The binder covered a largely β-strand surface of the bacterial large ribosomal subunit protein bL21, where phenylalanines and aliphatic side chains lay among lysines, with loops around the edge. The binder was a nanobody, numbered here sequentially along its chain rather than by an antibody scheme.

Target sequence: MFAIIELGAKQFKVSPDQVFVAEKTGNTVGSTVETKVLLLSDNNKVNIGSPALSGAKVTLKVLEDCKGEKIHGFKYKKRKNYKKSWGHRQQLQKLQVVSISG

Starting nanobody: QVQLVESGGGSVQAGGSLRLSCAASGQTSGINFMGWFRQAPGKEREGVAALDLDGDRRYYADSVKGRFTVSLDNAKNTVYLQMNSLKPEDTALYYCAAAVRILLRRRVTNGELYWGQGTQVTVSA

Modelled complex:
């Protein structure tokens, strides 16, 4: 069983209980998030089409905030290219799939 | 980075057949999903057929079961969609998508999808 979900501007393949990392969605740690479902595989069949029509849901739990790559600009390029010129500490969250239903 | 290139689209009469191809290149060694989606004008993108490489399973939307078949050529990293008994309702822009499993840390993965540019399929009555 898996689903293809849309979270922010990106799409993800997720399975039950999977933990993954995505850009922050504005939700606090410990809260849950429901996502748009583009494709749902349920017990060897694909439920398809307008993701919202069948009431398909994927519920995520926000486990923790985290950052993207720590930048190299500190140690090796720091003297010329400080971290601000990189501007790339992506605001990420670790998420867990709590339920997939449709 | 994975790049996907679709081909095989075109125009056919109802009842006809087409075979779409999606060639994957770049960092393909973590692909655990490849699938076909479609989008008709004014509608949302919808899944058509999927290949789950983790479970070695194929999935089809109810509207295409028995008419469409998805298959994989591992040697070429290419997924195919054989479309038979085409109907006007199958007219859409068809996209290939792939997910790559990247283990970021213990038990944490990245399942983000990569998309092709799409290939048009038009089925006339």
């Amino acid at each position: 069983m898996f689903a293809i979900i849309e979270l922010g501007a990106k799409q993800f393949k997720v399975s039950p209980d999977q933990v993954f990392v995505a850009e922050k969605t504005g939700n606090t740690v410990g809260s849950t998030v429901e996502t748009k479902v583009l494709l749902l595989s349920d017990n060897n069949k694909v439920n398809i089409g307008s993701p919202a029509l069948s009431g398909a849901k994927v519920t995520l739990k926000v486990l923790e905030d985290c950052k993207g790559e720590k930048i190299h600009g500190f140690k090796y390029k720091k003297r010329k290219n400080y971290k601000k010129s990189w501007g790339h500490r992506q605001q990420l969250q670790k998420l867990q799939v709590v339920s997939i239903s449709g | 980075q994975v790049q996907l290139v679709e081909s095989g689209g075109g125009s056919v009469q109802a009842g006809g057949s087409l075979r779409l191809s999606c060639a994957a290149s770049g960092q393909t060694s973590g692909i655990n999903f490849m699938g076909w989606f479609r989008q008709a004008p004014g509608k949302e993108r919808e899944g058509v057929a999927a290949l789950d490489l983790d479970g070695d399973r194929r999935y089809y939307a109810d509207s295409v079961k028995g008419r469409f078949t998805v298959s994989l050529d591992n040697a070429k990293n290419t997924v195919y969609l054989q479309m038979n008994s085409l109907k006007p309702e199958d007219t859409a822009l068809y996209y290939c998508a792939a997910a790559v499993r990247i283990l970021l840390r213990r038990r944490v993965t990245n399942g983000e999808l990569y998309w092709g540019q799409g290939t048009q399929v038009t089925v006339s009555a």

Each round edited the best design so far, called the reference, and was compared with it. Every gain, loss and tie below was estimated by computation, as were the structures, and none was measured.

Round 1 made the edits Asp52→Tyr and Arg57→Lys in CDR2, and Glu112→Asp and Leu113→Ile in CDR3. Asp52 and Glu112 had formed salt bridges with target Lys13 and Lys10 respectively, Leu113 had covered target Ile4 and Gln11 through Lys13, and Arg57 had no steady partner. The variant came out far behind in the prediction and was dropped. It could not be placed reliably on the target; loss of the Asp52 charge pair was a plausible cause, though not an isolated one.

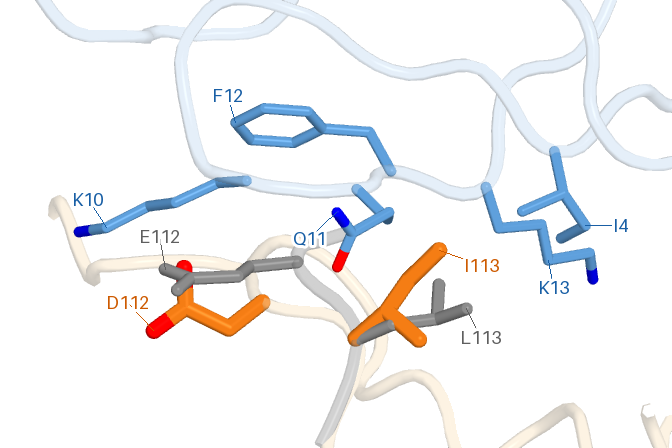
Leu113→Ile and Glu112→Asp overlaid on the reference pose near target Ile4 and Lys10 through Lys13, with old side chains gray, new ones orange and target residues blue. Dashes in these pictures mark polar contacts in a single prediction; some don't hold up in repeat predictions, and the text doesn't count them.

Round 2 combined Asn32→Thr in CDR1, Tyr59→Phe in CDR2 and Thr109→Glu in CDR3. The Asn32 backbone had hydrogen-bonded to target Lys13, Tyr59 had rested against target Phe2, Ser41 and Val46, and Thr109 had bonded to target Gln18 and Val19. The predicted effect was positive, and this became the reference. Thr32 added a bond to target Lys13, Phe59 reached target Ile48, and Glu109 kept the old partners. The binder's Arg57 and Asn110 also found the target backbone at Asn43 and Val21 respectively. The extra hydrogen bonding may have helped, but no single edit could be credited.

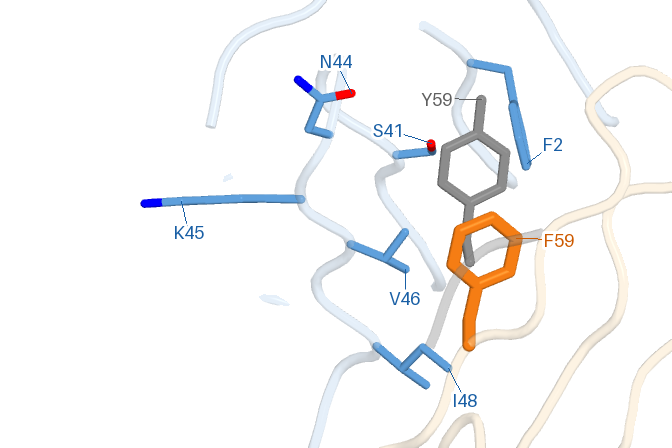
Tyr59→Phe beside target Phe2, Ser41, Val46 and Ile48.

Round 3 tried Thr32→Asp, Glu109→Thr and Asn110→Phe. Thr32 had bonded to target Lys13, Glu109 to target Gln18 and Val19, and Asn110 to the backbone of target Val21. The variant ranked worse and was set aside. Asp32 gained a salt bridge with target Lys13 while the binder's Asp54 lost its own, suggesting that one acid merely displaced another. Thr109 bonded well to the target strand, but Phe110, lacking an amide, only grazed Val21 there, a possible source of the loss.

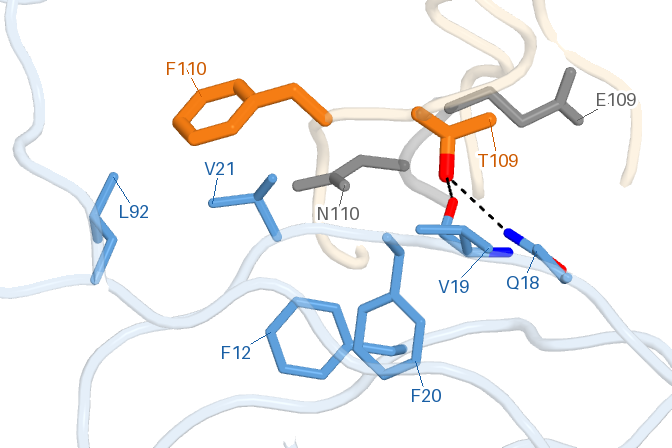
Glu109→Thr and Asn110→Phe near target Phe12 and Gln18 through Val21.

Round 4 introduced Arg57→Tyr and Gly111→Ser. Arg57 had bonded to the backbone of target Asn43, and Gly111 had paired backbones with target Lys13. This design came out ahead in the prediction, and both edits were carried forward. Tyr57 lay against target Asn43 and bonded to the neighboring Asp42 backbone, while Ser111 kept its pairing and added contact with the lysine. Elsewhere, binder Arg106 gained a salt bridge to target Glu64, and binder Glu109 lost its strand pairing. Serine, being less flexible than glycine, may have steadied CDR3, although the edits were not separated.

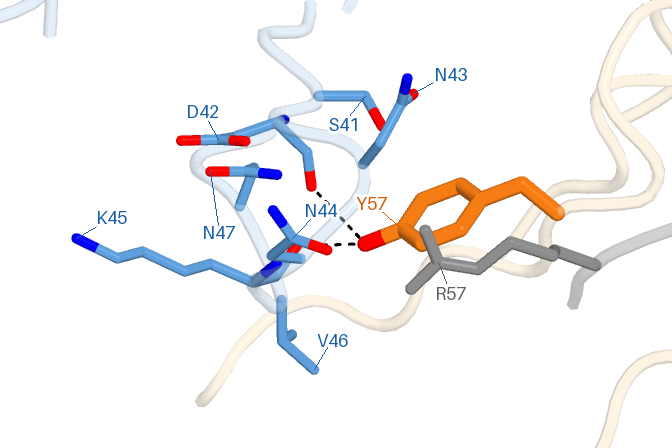
Arg57→Tyr beside target Ser41 through Asn47.

Round 5 brought Tyr57→Phe, Phe59→Tyr, Leu104→Asn and Ser111→Ala. Tyr57 had engaged target Asp42 and Asn43, Phe59 had shifted onto target Leu39 and Asn47, Leu104 had touched target Val21, and Ser111 target Lys13. The predicted effect was negative, so the reference stood. Phe57, without a hydroxyl, lost steady contact, whereas Tyr59 bonded to target Ser41 and the other new residues kept their partners. The lost loop contact was the most visible candidate for the decline.

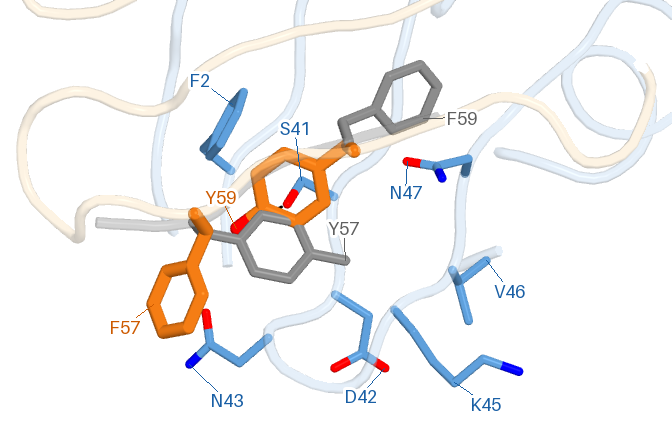
Phe59→Tyr and Tyr57→Phe near target Phe2, Ser41, Asp42 and Asn43.

Round 6 applied Phe33→Lys, Asp52→Phe, Phe59→Pro and Arg106→Pro. In CDR1, Phe33 had sat among target Phe2, Ile4, Lys13 and Leu39. Phe59 had touched target Leu39 and Asn47, while Asp52 and Arg106 had paired with target Lys13 and Glu64 respectively. The design ranked far worse and was discarded. No dependable complex emerged. Putting a positive charge beside target Lys13 while removing an acid was probably unfavorable, and the prolines may have distorted the backbone.

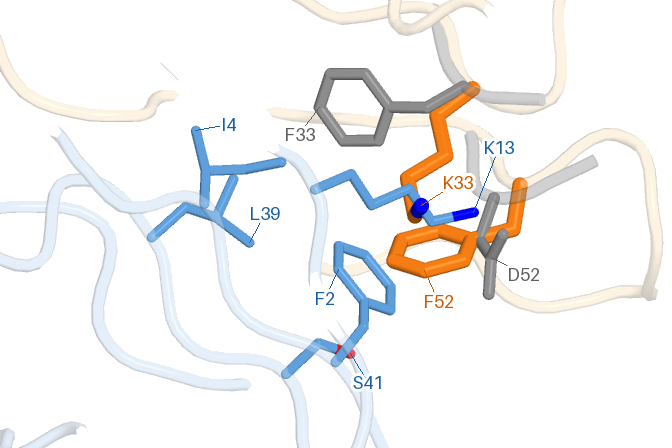
Phe33→Lys and Asp52→Phe overlaid on the reference pose near target Phe2, Ile4, Lys13 and Leu39.

Round 7 tested Thr32→Glu, Asp52→Gln, Ser111→Gln and Leu113→Arg. The first three positions had all engaged target Lys13, and Leu113 had lain over target Ile4, Gln11 and Phe12. The predicted effect was strongly negative, and nothing was kept. With the binder's placement uncertain, the reasons were conjectural: glutamine could not replace a salt bridge, and arginine brought charge to a mostly nonpolar patch.

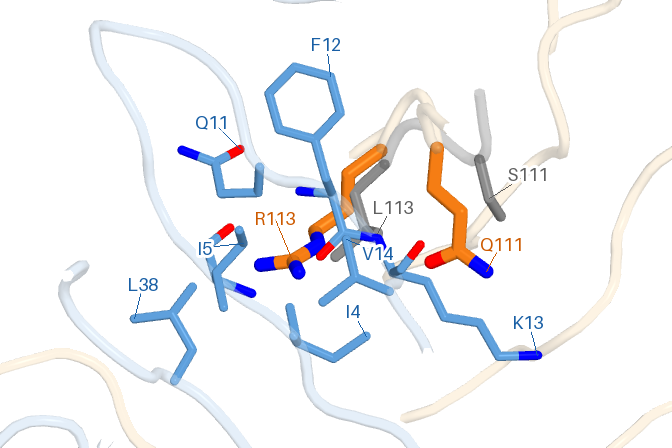
Leu113→Arg and Ser111→Gln overlaid on the reference pose near target Ile4, Gln11, Phe12 and Lys13.

Round 8 paired Phe59→Tyr with Glu109→Ile. Phe59 had contacted target Leu39 and Asn47, while Glu109 had only brushed target Gln18 through Phe20. The variant came out about level in the prediction and was not adopted. Tyr59 kept the same neighbors, and Ile109 met target Val21 through backbone pairing and nonpolar contact. CDR3 gained contact with target Gly68 but gave up the salt bridge to target Glu64, so gains and losses may have canceled.

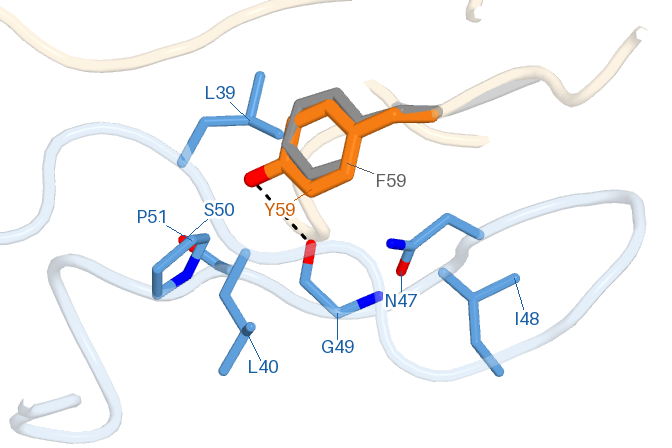
Phe59→Tyr near target Leu39, Asn47 and Ile48.

Round 9 made Phe59→Met and Leu113→Ile. Phe59 had touched target Leu39 and Asn47, and Leu113 target Ile4, Gln11 and Phe12. The predicted effect was neutral, leaving the reference in place. Met59 moved to target Phe2 and Val46, and Ile113 reproduced the leucine's contacts. Both positions appeared to accept another hydrophobic side chain, which made Leu113→Ile a less likely culprit in round 1.

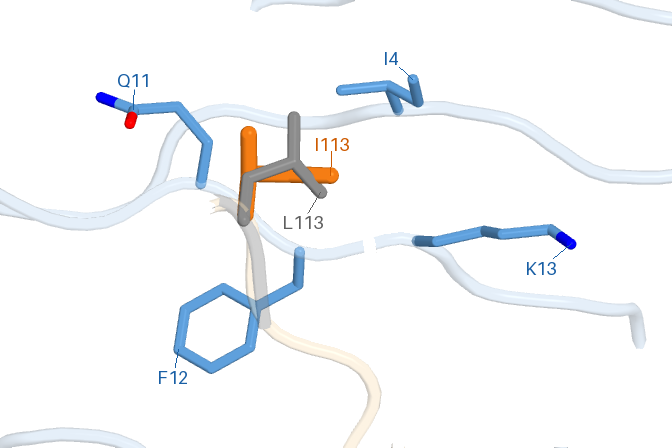
Leu113→Ile beside target Ile4, Gln11, Phe12 and Lys13.

Round 10 combined Thr32→Asn, Tyr57→Arg, Phe59→Tyr and Glu109→Ile. Thr32 had bonded to target Lys13, Tyr57 had met target Asp42 and Asn43, Phe59 target Leu39 and Asn47, and Glu109 had skimmed target Gln18 through Phe20. The design ranked better and became the reference. Asn32 kept the backbone bond, Arg57 regained target Asn43, and Tyr59 spread across target Phe2, Ser41 and Val46 through Ile48. Ile109 again paired with target Val21, as binder Leu104 moved to target Gly68 and Glu69. Since the last two edits had been neutral in round 8, restoring Asn32, Arg57 or both seemed to matter, perhaps by letting Tyr59 settle more fully.

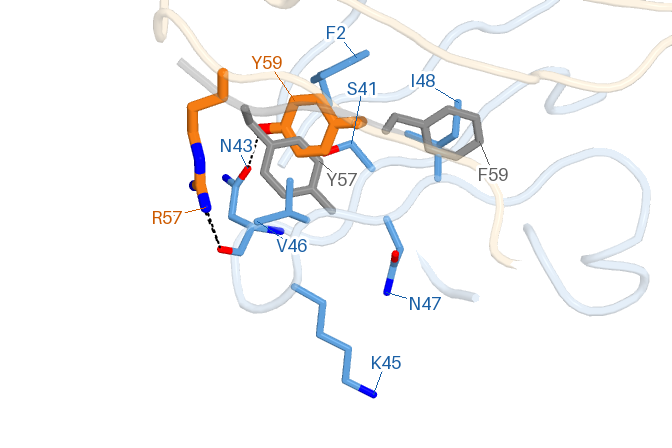
Phe59→Tyr and Tyr57→Arg near target Phe2, Ser41, Asn43 and Val46 through Ile48.

Round 11 tried Arg58→Ile and Ser111→Ile. Arg58 had scarcely reached target Val46, and Ser111 had paired backbones with target Lys13. In the prediction the variant fell far behind, and it was dropped. Ile58 found no steady partner. Ile111 kept the pairing and pressed against the lysine, which lost its bond to binder Asn32. A bulky branched side chain may have crowded this site, although an effect from position 58 could not be excluded.

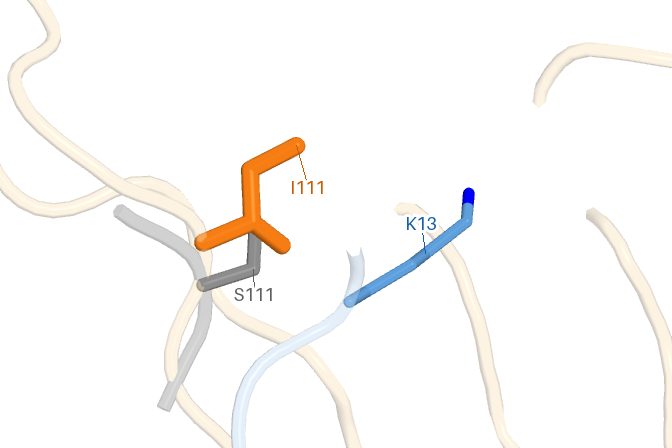
Ser111→Ile beside target Lys13.

Round 12 introduced Phe33→His, Arg58→Glu, Leu104→Asn and Asn110→Arg. Phe33 had contacted target Phe2, Ile4 and Lys13, Arg58 had grazed target Val46, and Leu104 had leaned on target Gly68 and Glu69. Asn110 had lain against target Phe12 and Phe20 while bonding to Val21 there. This variant ranked far worse and was not kept. His33 and Arg110 preserved their contacts, Glu58 stayed marginal, and Asn104 largely withdrew. The contacts did not explain so large a drop, though greater polarity at positions 33 and 104 may have contributed.

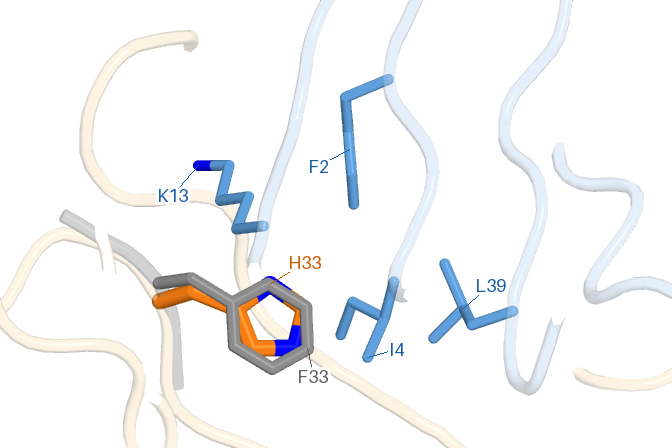
Phe33→His among target Phe2, Ile4, Lys13 and Leu39.

Round 13 applied Phe33→Leu and Asn110→Pro. Phe33 had covered target Phe2, Ile4 and Lys13, and Asn110 target Phe12, Phe20 and Val21. A large negative effect was predicted, and the reference remained. Leu33 no longer reached target Ile4, Pro110 could not donate the hydrogen bond to target Val21, and binder Leu104 left the target loop. Poorer filling at position 33, a reshaped CDR3 or both could have been responsible.

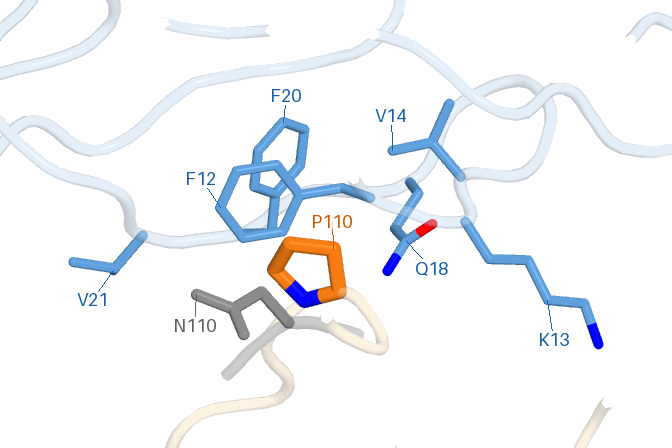
Asn110→Pro near target Phe12, Phe20 and Val21.

Round 14 tested Ala99→Ser and Asn110→Ile. Ala99, early in CDR3, had touched target Lys13, and Asn110 had bonded to target Val21 beside Phe12 and Phe20. The design came out well behind in the prediction, by a large margin, and was discarded. Ser99 made only slight contact and Ile110 had no steady partner. Despite the aromatic neighbors, position 110 appeared to need hydrogen bonding more than hydrophobicity, although Ser99 may have shared the blame.

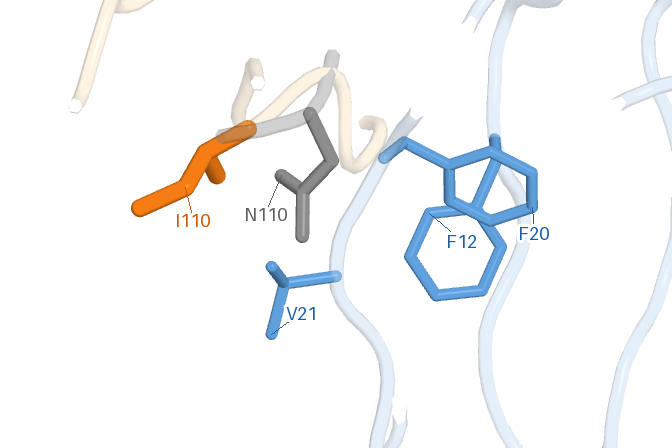
Asn110→Ile near target Phe12, Phe20 and Val21.

Round 15 paired Ile109→Tyr with Glu112→Asp. Ile109 had engaged target Val21, and Glu112 had touched target Phe12 while forming a salt bridge with target Lys10. The variant ranked about the same, and the reference was retained. Tyr109 shifted to target Gln18 and Val19, and Asp112 kept the salt bridge. The target strand seemed to allow either backbone pairing, and the shorter acid apparently sufficed.

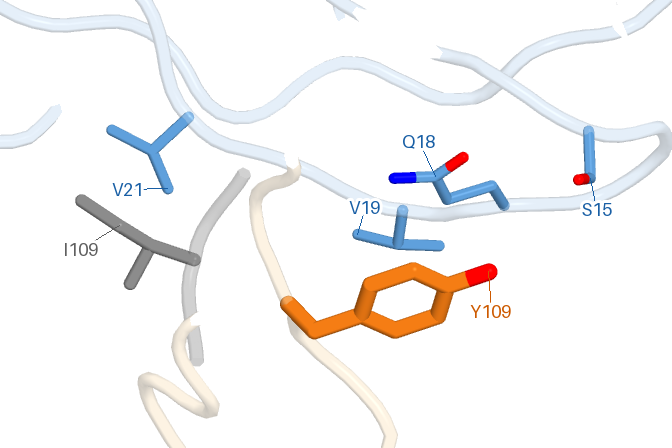
Ile109→Tyr near target Gln18, Val19 and Val21.

Round 16 brought Phe33→Met, Ala50→Val, Asp52→Trp and Glu112→Ile. Phe33 had contacted target Phe2, Ile4 and Lys13, Ala50 had just reached target Ile48, and the acids had paired with target Lys13 and Lys10. The predicted effect was strongly negative, and the edits were dropped. No reliable placement was found, plausibly because both lysines lost an acidic partner while CDR2 gained bulk.

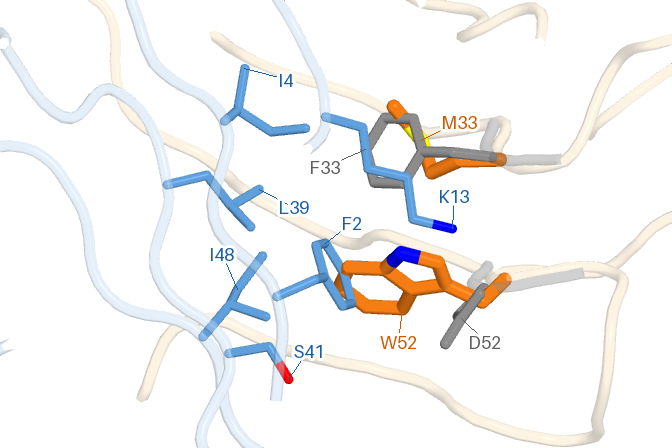
Asp52→Trp and Phe33→Met overlaid on the reference pose near target Phe2, Ile4, Lys13 and Ile48.

The best design overall came from round 10. It ranked far better than the start and had a confidently modelled interface, yet after the reversions it differed only by Thr109→Ile and Gly111→Ser.

Final nanobody: QVQLVESGGGSVQAGGSLRLSCAASGQTSGINFMGWFRQAPGKEREGVAALDLDGDRRYYADSVKGRFTVSLDNAKNTVYLQMNSLKPEDTALYYCAAAVRILLRRRVINSELYWGQGTQVTVSA

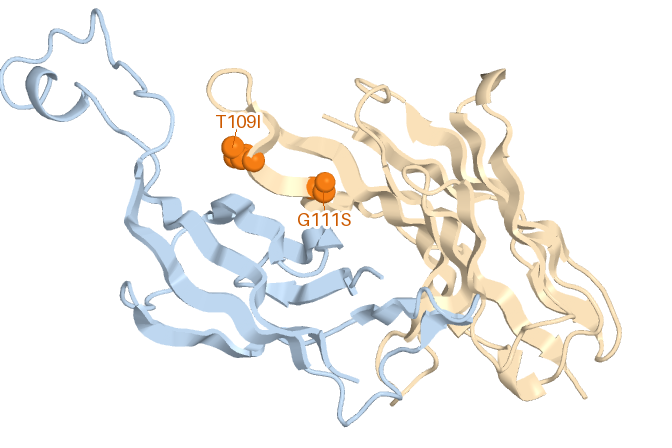
The whole final complex, with the target pale blue, the binder pale orange and the side chains from Thr109→Ile and Gly111→Ser as orange spheres.

Taken together, the predictions favored a binder that surrounded target Lys13 with acids at positions 52 and 54, a backbone bond from position 32, and small residues such as Ala99 and Ser111. They favored phenylalanine at 33 over target Phe2 and Ile4. In CDR3, the binder's backbone at 109, 111 and 113 paired with target strands, supported by asparagine at 110 for target Val21, either acid at 112 for target Lys10, and leucine or isoleucine at 113. Binder Tyr59, Arg57 and Leu104 extended the contact, with the unedited framework residues Phe37 and Trp115 against target Leu38, and positions 59 and 109 tolerated the most variety. The predictions went against removing Asp52, replacing Phe33 or Asn110, making position 104 polar, and putting bulk at 111 or charge at 113, though each of those warnings rested on variants carrying more than one edit.